Biochemist: A phenylalanine on a strand, with helices alongside, marks the site on our target, the addiction module toxin RelE from Actinomycetes. The binder is a nanobody.

The target sequence is: MSWDVQFAPAAIRGLDRLPPRVVAAVVEFVTVTLPGNPYRMSKPLQGDLEGYYSARRGDYRVLFSLDEDRRVLLVGRIAHRADVYRPR

The starting nanobody is: EVQLLESGGGLVQPGGSLRLSCAASGFTVGDNWMSWVRQAPGKGPEWVSGISAGRGNTYYADSVKGRFTISRDNSKNTLYLQMNSLRAEDTAVYYCARLGADISTSLSGYRGQGTLVTVSS

Computed backbone of the complex, before any changes:
Amino acid sequence: MSWDVQFAPAAIRGLDRLPPRVVAAVVEFVTVTLPGNPYRMSKPLQGDLEGYYSARRGDYRVLFSLDEDRRVLLVGRIAHRADVYRPR
Amino acid sequence: EVQLLESGGGLVQPGGSLRLSCAASGFTVGDNWMSWVRQAPGKGPEWVSGISAGRGNTYYADSVKGRFTISRDNSKNTLYLQMNSLRAEDTAVYYCARLGADISTSLSGYRGQGTLVTVSS
Repeated sequence: MSWDVQFAPAAIRGLDRLPPRVVAAVVEFVTVTLPGNPYRMSKPLQGDLEGYYSARRGDYRVLFSLDEDRRVLLVGRIAHRADVYRPR
Repeated sequence: EVQLLESGGGLVQPGGSLRLSCAASGFTVGDNWMSWVRQAPGKGPEWVSGISAGRGNTYYADSVKGRFTISRDNSKNTLYLQMNSLRAEDTAVYYCARLGADISTSLSGYRGQGTLVTVSS
């Protein structure tokens, strides 16, 4: 069952900060691969990020939330693994 | 409200070219990250190309790199996909999409019906 993928403004800014050569792979992962099975391809986060999930594509991480009733996958952040969990 | 209308598809022989258009209303194409996505019969969606907001940096899936060119014309509020050296594998319905937090815009909820491209001898 497919998910309706949406992007928060911070996630769009995250795409614009990626090295150019990885943008296509990350966008394809987020828009095609991840929505195919978001629970299996991610782990739930704890603490200040409780209610969010993290998935990985190479050195990059995608933080997102799920709305089961609307079948929406909301991408909240896209960043290098070293940066994605830092407070903004 | 927000509308996206794809056009320019058709039947073409291998090696041929087509230019797809996506007329947008309700938002400004140049202010948004825009993408082309395609779906071949019986297959899942495949992201094809994107153009960033503002500066207009362009990005392509490996399967189309060197053959396809994404562009936009902000004065006509229209997104384009120039497709050259077409192959049978490019046969699909092509959709344009706006990436963002707008709940009415998503890959799974494409605007319009898309435009069919058939590449066959």

Numbering runs sequentially along each chain, without an antibody scheme. How do the two meet?

Structural biologist: Every structure and outcome here is computed, and none is measured. In the nanobody's CDR3 loop, Leu99 rests on that phenylalanine, target Phe7. Binder Ile103 lies against target Gln6 and hydrogen-bonds to it through the backbone, while Ser106 bonds to target Asp4. On the helical side, CDR1 Trp33 bonds to target Asp16 and touches Val23. From the framework, Trp47 covers target Ala24 and Val27, and Tyr59 covers target Pro20 and Val23. This design is our first incumbent, the best so far, on which variants are built.

Biochemist: Does proline in place of Leu107 reduce binding to the target?

Structural biologist: No, predicted binding holds, and the incumbent stays. This CDR3 leucine has no lasting contact, and proline only grazes target Gln6. Binder Ile103 also reaches target Leu74, to no evident benefit.

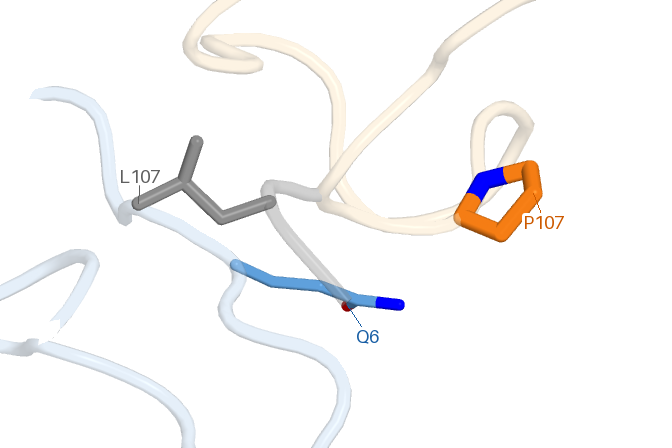
Proline in place of Leu107 near target Gln6, with the old binder laid onto the new pose, the old side chain gray, the new one orange and target residues blue. These views use one predicted model apiece and draw its polar contacts as dashes; some don't hold up in repeat predictions, and the text doesn't count them.

Biochemist: Tell me whether the variant with asparagine in place of Ile103 gains or loses affinity.

Structural biologist: Neither; predicted affinity is about the same, so isoleucine stays. Asparagine gives up both the packing and the backbone bond to target Gln6, and merely brushes Pro9. That suggests the isoleucine's contacts contribute little.

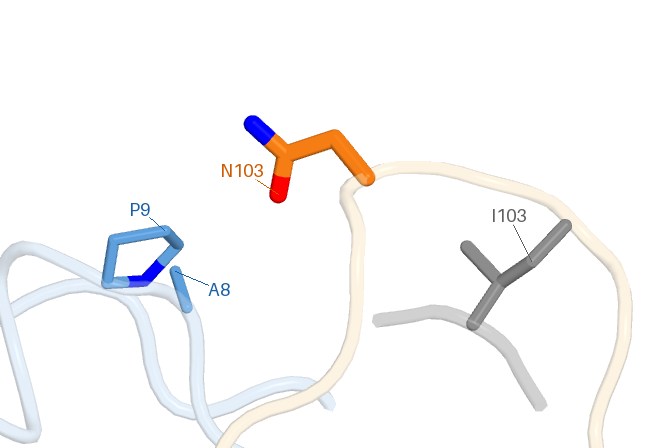
Asparagine in place of Ile103 near target Ala8 and Pro9, with the old binder laid onto the new pose.

Biochemist: How's binding affected by phenylalanine in place of Tyr59?

Structural biologist: Negatively, in the prediction, so tyrosine stays. Its ring lies on target Pro20 and Val23, whereas the variant cannot be placed reliably. Only the hydroxyl is removed, so it seems to matter, though the contacts don't show why.

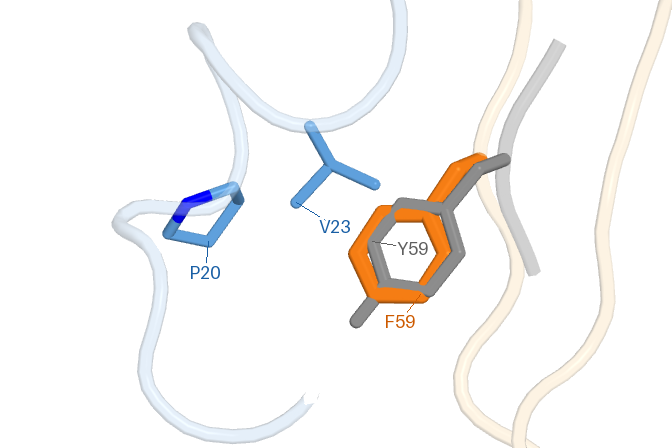
Phenylalanine in place of Tyr59, with target Pro20 and Val23.

Biochemist: Could leucine in place of Ser106 boost binding?

Structural biologist: No, it is predicted to reduce binding, and it is dropped. Leucine's side chain cannot make the serine's hydrogen bond to target Asp4, and no dependable pose emerges. A bulky hydrocarbon may be a poor neighbour for that carboxylate.

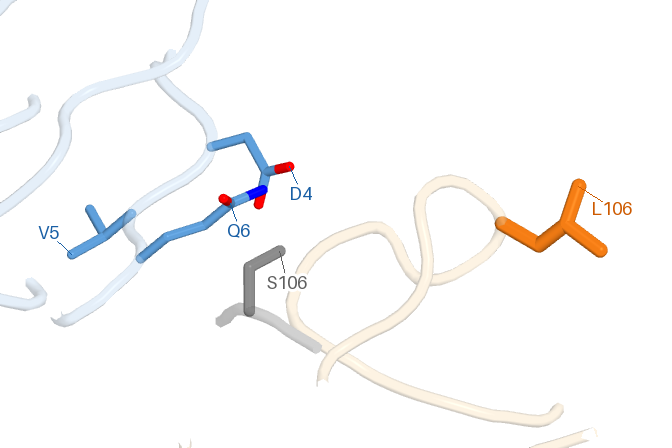
Leucine in place of Ser106, laid onto the earlier pose beside target Asp4, Val5 and Gln6.

Biochemist: Does proline in place of Ile103 weaken or strengthen the association?

Structural biologist: It does neither, as modelled, and the incumbent stands. The contacts with target Gln6 give way to a backbone hydrogen bond to target Arg70. With both asparagine and proline tolerated, this position looks permissive.

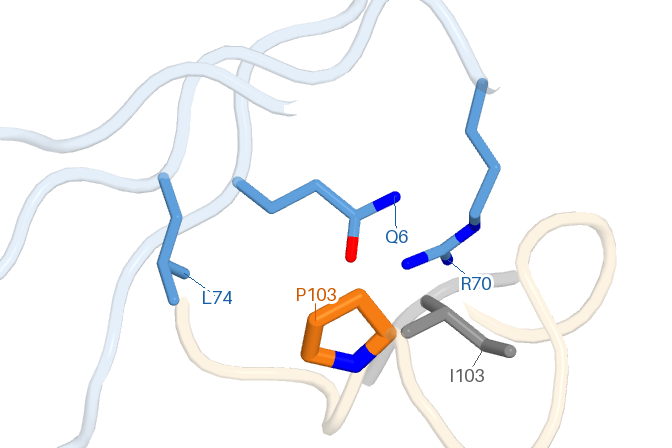
Proline in place of Ile103, with target Gln6, Arg70 and Leu74.

Biochemist: Give me a call on asparagine in place of Gly100, threonine in place of Ala101 and proline in place of Ser106: keep, cut, or indifferent?

Structural biologist: Indifferent; computed binding is flat, so none carries forward. The pose shifts. Where glycine only skims target Gln6, Phe7 and Ile12, asparagine lies against Gln6 and bonds backbone to backbone with Phe7. Threonine meets target Ile12, and binder Trp33 reaches target Val27, but proline loses the bond to target Asp4. The gains and the loss may cancel.

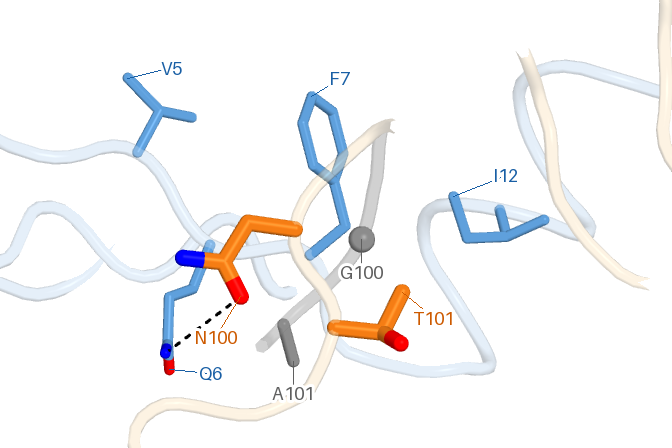
Asparagine in place of Gly100 and threonine in place of Ala101 near target Gln6, Phe7 and Ile12, with the old binder laid onto the new pose.

Biochemist: Do methionine in place of Trp33, asparagine in place of Ser106 and histidine in place of Gly109 reduce binding?

Structural biologist: Yes, predicted binding falls sharply, and all are discarded. No trustworthy pose remains. Methionine lacks the indole that bonds to target Asp16 and covers Val23, and the serine that bonds to target Asp4 goes too; the glycine has no steady contact to lose. Losing tryptophan is a plausible cause, but this variant doesn't isolate it.

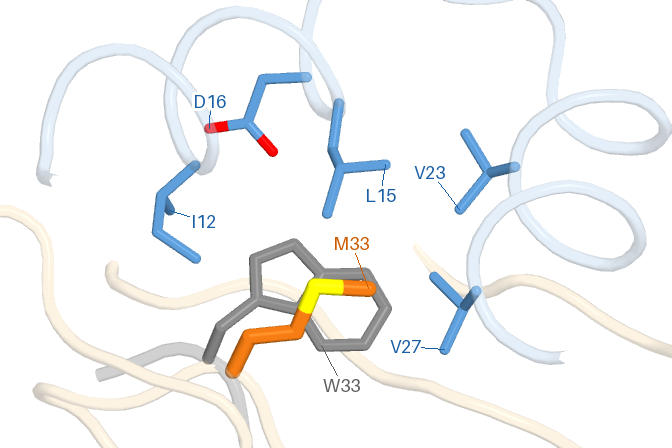
Methionine in place of Trp33, with target Ile12, Leu15, Asp16, Val23 and Val27.

Biochemist: Tell me whether affinity rises or falls with phenylalanine in place of Gly100, tyrosine in place of Ala101 and asparagine in place of Ser106.

Structural biologist: Neither; expected affinity is about level, and the incumbent remains. In a shifted pose, phenylalanine leans on target Gln6 and pairs its backbone with that of Phe7. Tyrosine spreads over target Phe7, Ala8, Pro9 and Leu74, and binder Asp102 adds a backbone bond to target Gln6. The bond to target Asp4 disappears. More contact evidently need not mean a better design.

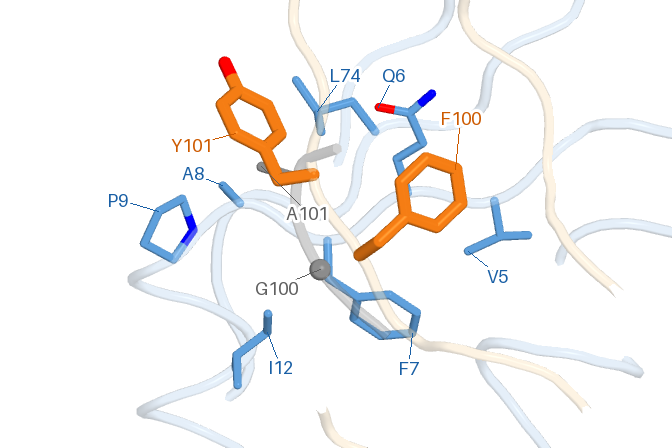
Phenylalanine in place of Gly100 and tyrosine in place of Ala101, with target Gln6, Phe7, Ala8, Pro9 and Leu74.

Biochemist: How's binding affected by leucine in place of Gly100, alone?

Structural biologist: Negatively, by prediction, so glycine stays. Glycine sits close to target Gln6, Phe7 and Ile12, and the leucine variant has no convincing placement. Size alone is a doubtful explanation, since phenylalanine is accommodated, albeit with other mutations and a shifted pose.

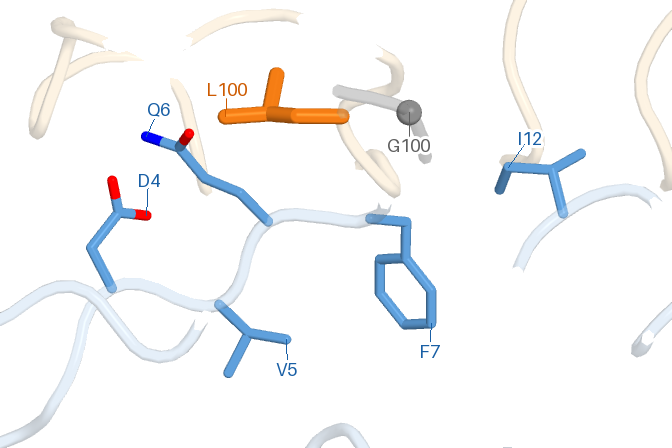
Leucine in place of Gly100, with target Gln6, Phe7 and Ile12.

Biochemist: Could leucine in place of Ile103, valine in place of Ser106 and glycine in place of Ser108 boost binding?

Structural biologist: No, they are expected to reduce it, and none is kept. The pose becomes uncertain. Valine cannot reproduce the side-chain bond to target Asp4, leucine may disturb the contact with target Gln6, and glycine, replacing a serine with no steady contact, could loosen the loop. Their effects can't be separated.

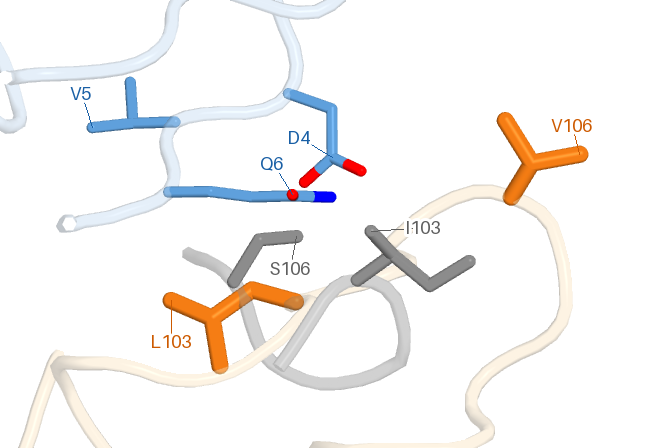
Leucine in place of Ile103 and valine in place of Ser106, laid onto the earlier pose beside target Asp4, Val5 and Gln6.

Biochemist: Does valine in place of Ala101 weaken or strengthen the association?

Structural biologist: It strengthens the predicted association, and this variant becomes the incumbent. Neither residue holds a steady contact with the target. The only new feature is binder Glu46 approaching target Glu28, and like charges should repel, so the contacts don't explain the gain.

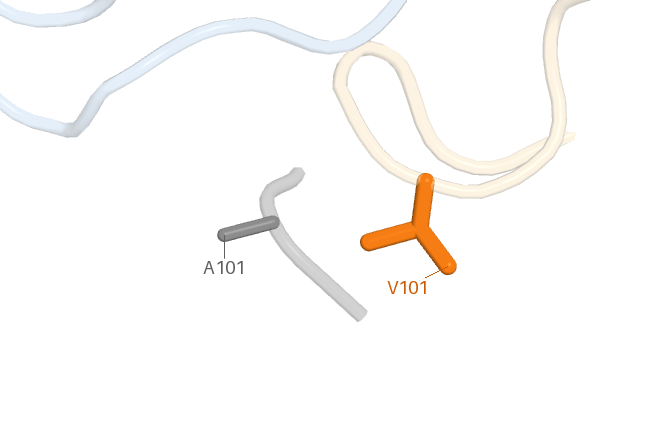
Valine in place of Ala101, with the old binder laid onto the new pose and no target residue near enough to draw.

Biochemist: Give me a call on asparagine in place of Gly100, alanine back in place of Val101 and proline in place of Leu107.

Structural biologist: Keep; predicted binding improves greatly, making this the incumbent. The pose shifts, with asparagine settling against target Ile12 and proline against target Asp4. Binder Leu99 and Ala101 both form backbone hydrogen bonds with the backbone of target Phe7, much as neighbouring strands do. Binder Trp33 gains target Val27, and binder Tyr110 gains target Gln6. The two glutamates separate, and binder Tyr59 leaves target Pro20.

The backbone pairing is a plausible source of the gain, but the credit belongs to the combination. This proline alone changes little in the starting design, as does this asparagine with different partners.

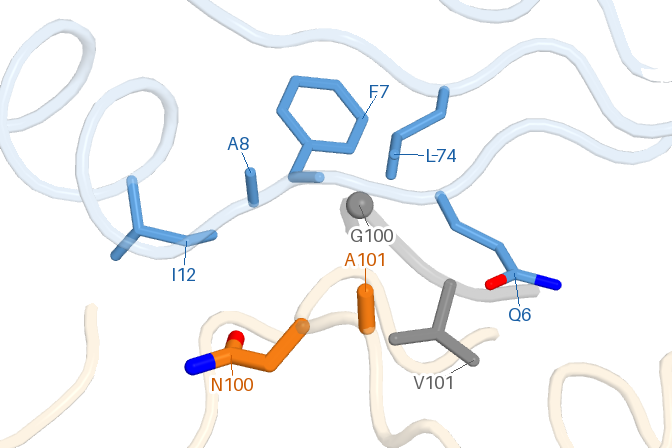
Asparagine in place of Gly100 and alanine in place of Val101 near target Gln6, Phe7 and Ile12, with the old binder laid onto the new pose.

Biochemist: Does phenylalanine in place of Leu99 reduce binding?

Structural biologist: No, it increases computed binding and joins the incumbent. Leucine's side chain reaches only target Phe7. Phenylalanine keeps that contact and the backbone bond, and extends to target Leu15, Val27 and Thr31, apparently filling a largely hydrophobic hollow between strand and helices. Binder Trp33 gives up target Val27, while binder Pro107 picks up target Arg70.

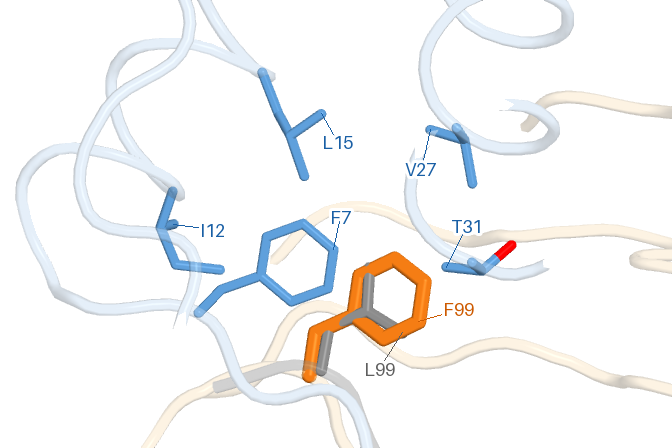
Phenylalanine in place of Leu99, with target Phe7, Ile12, Leu15, Val27 and Thr31.

Biochemist: Tell me whether the variant with isoleucine in place of Tyr59 gains or loses affinity.

Structural biologist: It loses a great deal of predicted affinity, so tyrosine stays. The incumbent's ring rests on target Val23, and with isoleucine no reliable complex emerges. Taken with the earlier phenylalanine at this position, that suggests hydrophobicity alone cannot substitute for tyrosine.

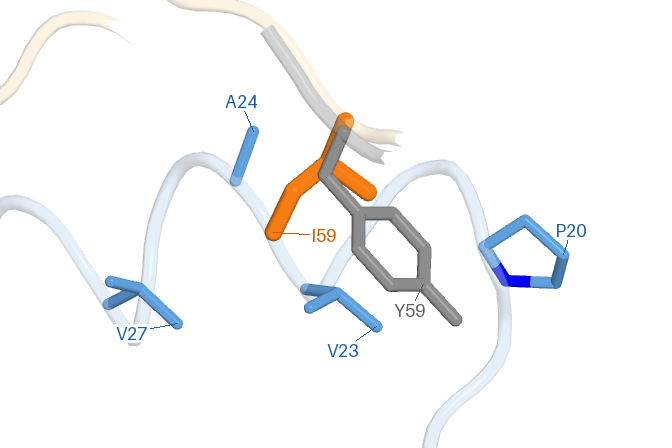
Isoleucine in place of Tyr59, with target Pro20, Val23, Ala24 and Val27.

Biochemist: How's binding affected by isoleucine in place of Phe99?

Structural biologist: Very negatively, as modelled, so phenylalanine stays. Isoleucine preserves the backbone bond and packing with target Phe7 and touches Ile12, but loses target Leu15, Val27 and Thr31. Like leucine, it seems too short to span the hollow.

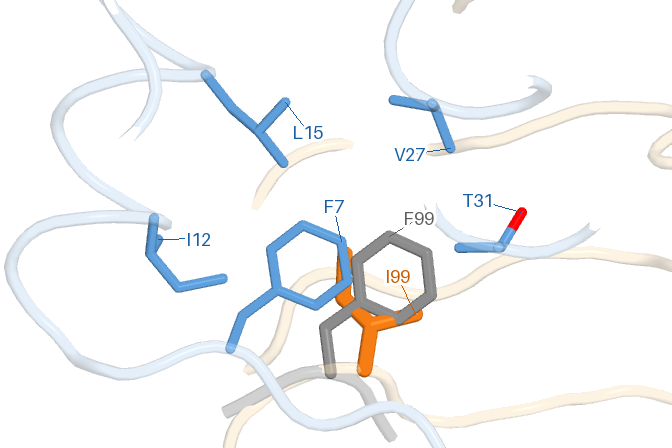
Isoleucine in place of Phe99, with target Phe7, Ile12, Leu15, Val27 and Thr31.

Biochemist: Could serine in place of Thr105 boost binding?

Structural biologist: No, binding is predicted to stay level, and threonine remains. This CDR3 residue's faint touch on target Arg70 vanishes, as does binder Pro107's contact with that arginine. Neither appears to count for much.

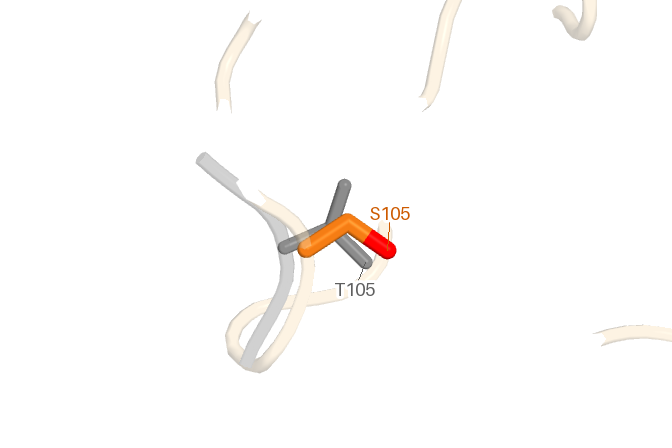
Serine in place of Thr105, with no target residue near enough to draw.

Biochemist: Do isoleucine in place of Tyr59, tyrosine in place of Phe99 and tyrosine in place of Asn100 weaken or strengthen the association?

Structural biologist: They weaken it greatly in the prediction, and the incumbent stands. The replaced residues contact target Val23, the hollow beside Phe7, and Ile12, respectively, and the variant has no credible pose. The isoleucine mutation is very damaging alone, so neither new tyrosine can be judged from this.

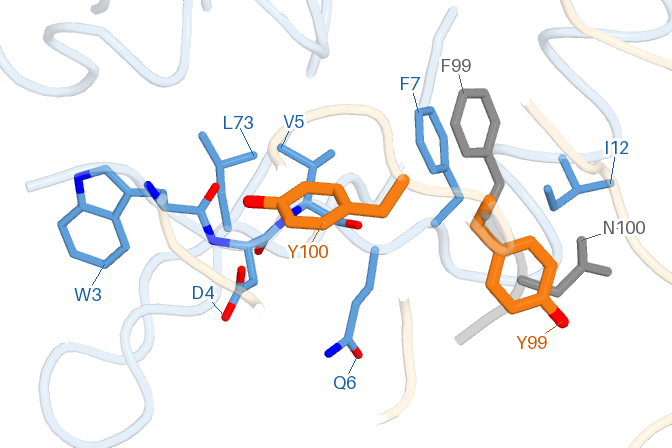
Tyrosines in place of Phe99 and Asn100, laid onto the earlier pose near target Gln6, Phe7 and Ile12.

Biochemist: Which design ranks best overall?

Structural biologist: The one with phenylalanine in place of Leu99, asparagine in place of Gly100 and proline in place of Leu107. It is predicted to bind far better than the start, and its interface is modelled with confidence.

Its sequence is: EVQLLESGGGLVQPGGSLRLSCAASGFTVGDNWMSWVRQAPGKGPEWVSGISAGRGNTYYADSVKGRFTISRDNSKNTLYLQMNSLRAEDTAVYYCARFNADISTSPSGYRGQGTLVTVSS

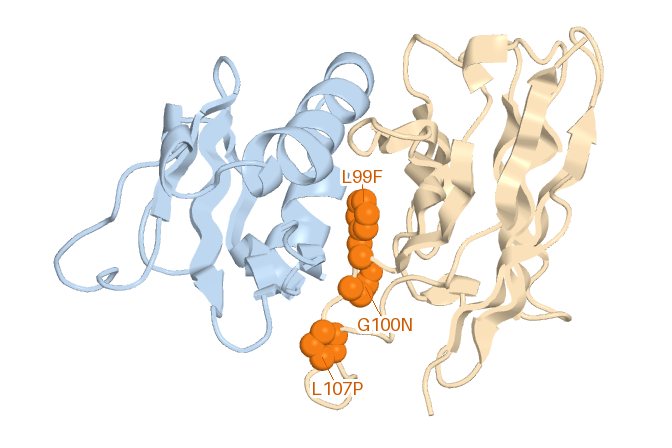
The whole final complex, with the target pale blue, the binder pale orange and side chains that differ from the start as orange spheres.

Biochemist: So what does this target want from a binder?

Structural biologist: The predictions favor a CDR3 whose backbone pairs with target Phe7 through positions 99 and 101. At 99 they prefer phenylalanine, which also reaches the helices, to leucine or isoleucine. Binder Asn100, Ala101 and Pro107 are favored as a set, with Tyr110 resting on target Gln6.

Against the helices, the best design keeps Trp33, bonded to target Asp16 and lying over Ile12, Leu15 and Val23. Binder Tyr59 also sits on target Val23, and binder Trp47, never varied, covers target Ala24, Val27 and Glu28.

The predictions argue against replacing Tyr59 and, in the starting design, against leucine at binder position 100 or 106. Positions 103 and 105 tolerate the single mutations tried. Bulky rings at 100 and 101 bring no net predicted gain in the combination that pairs them; the ring that pays is the one at 99, between strand and helices.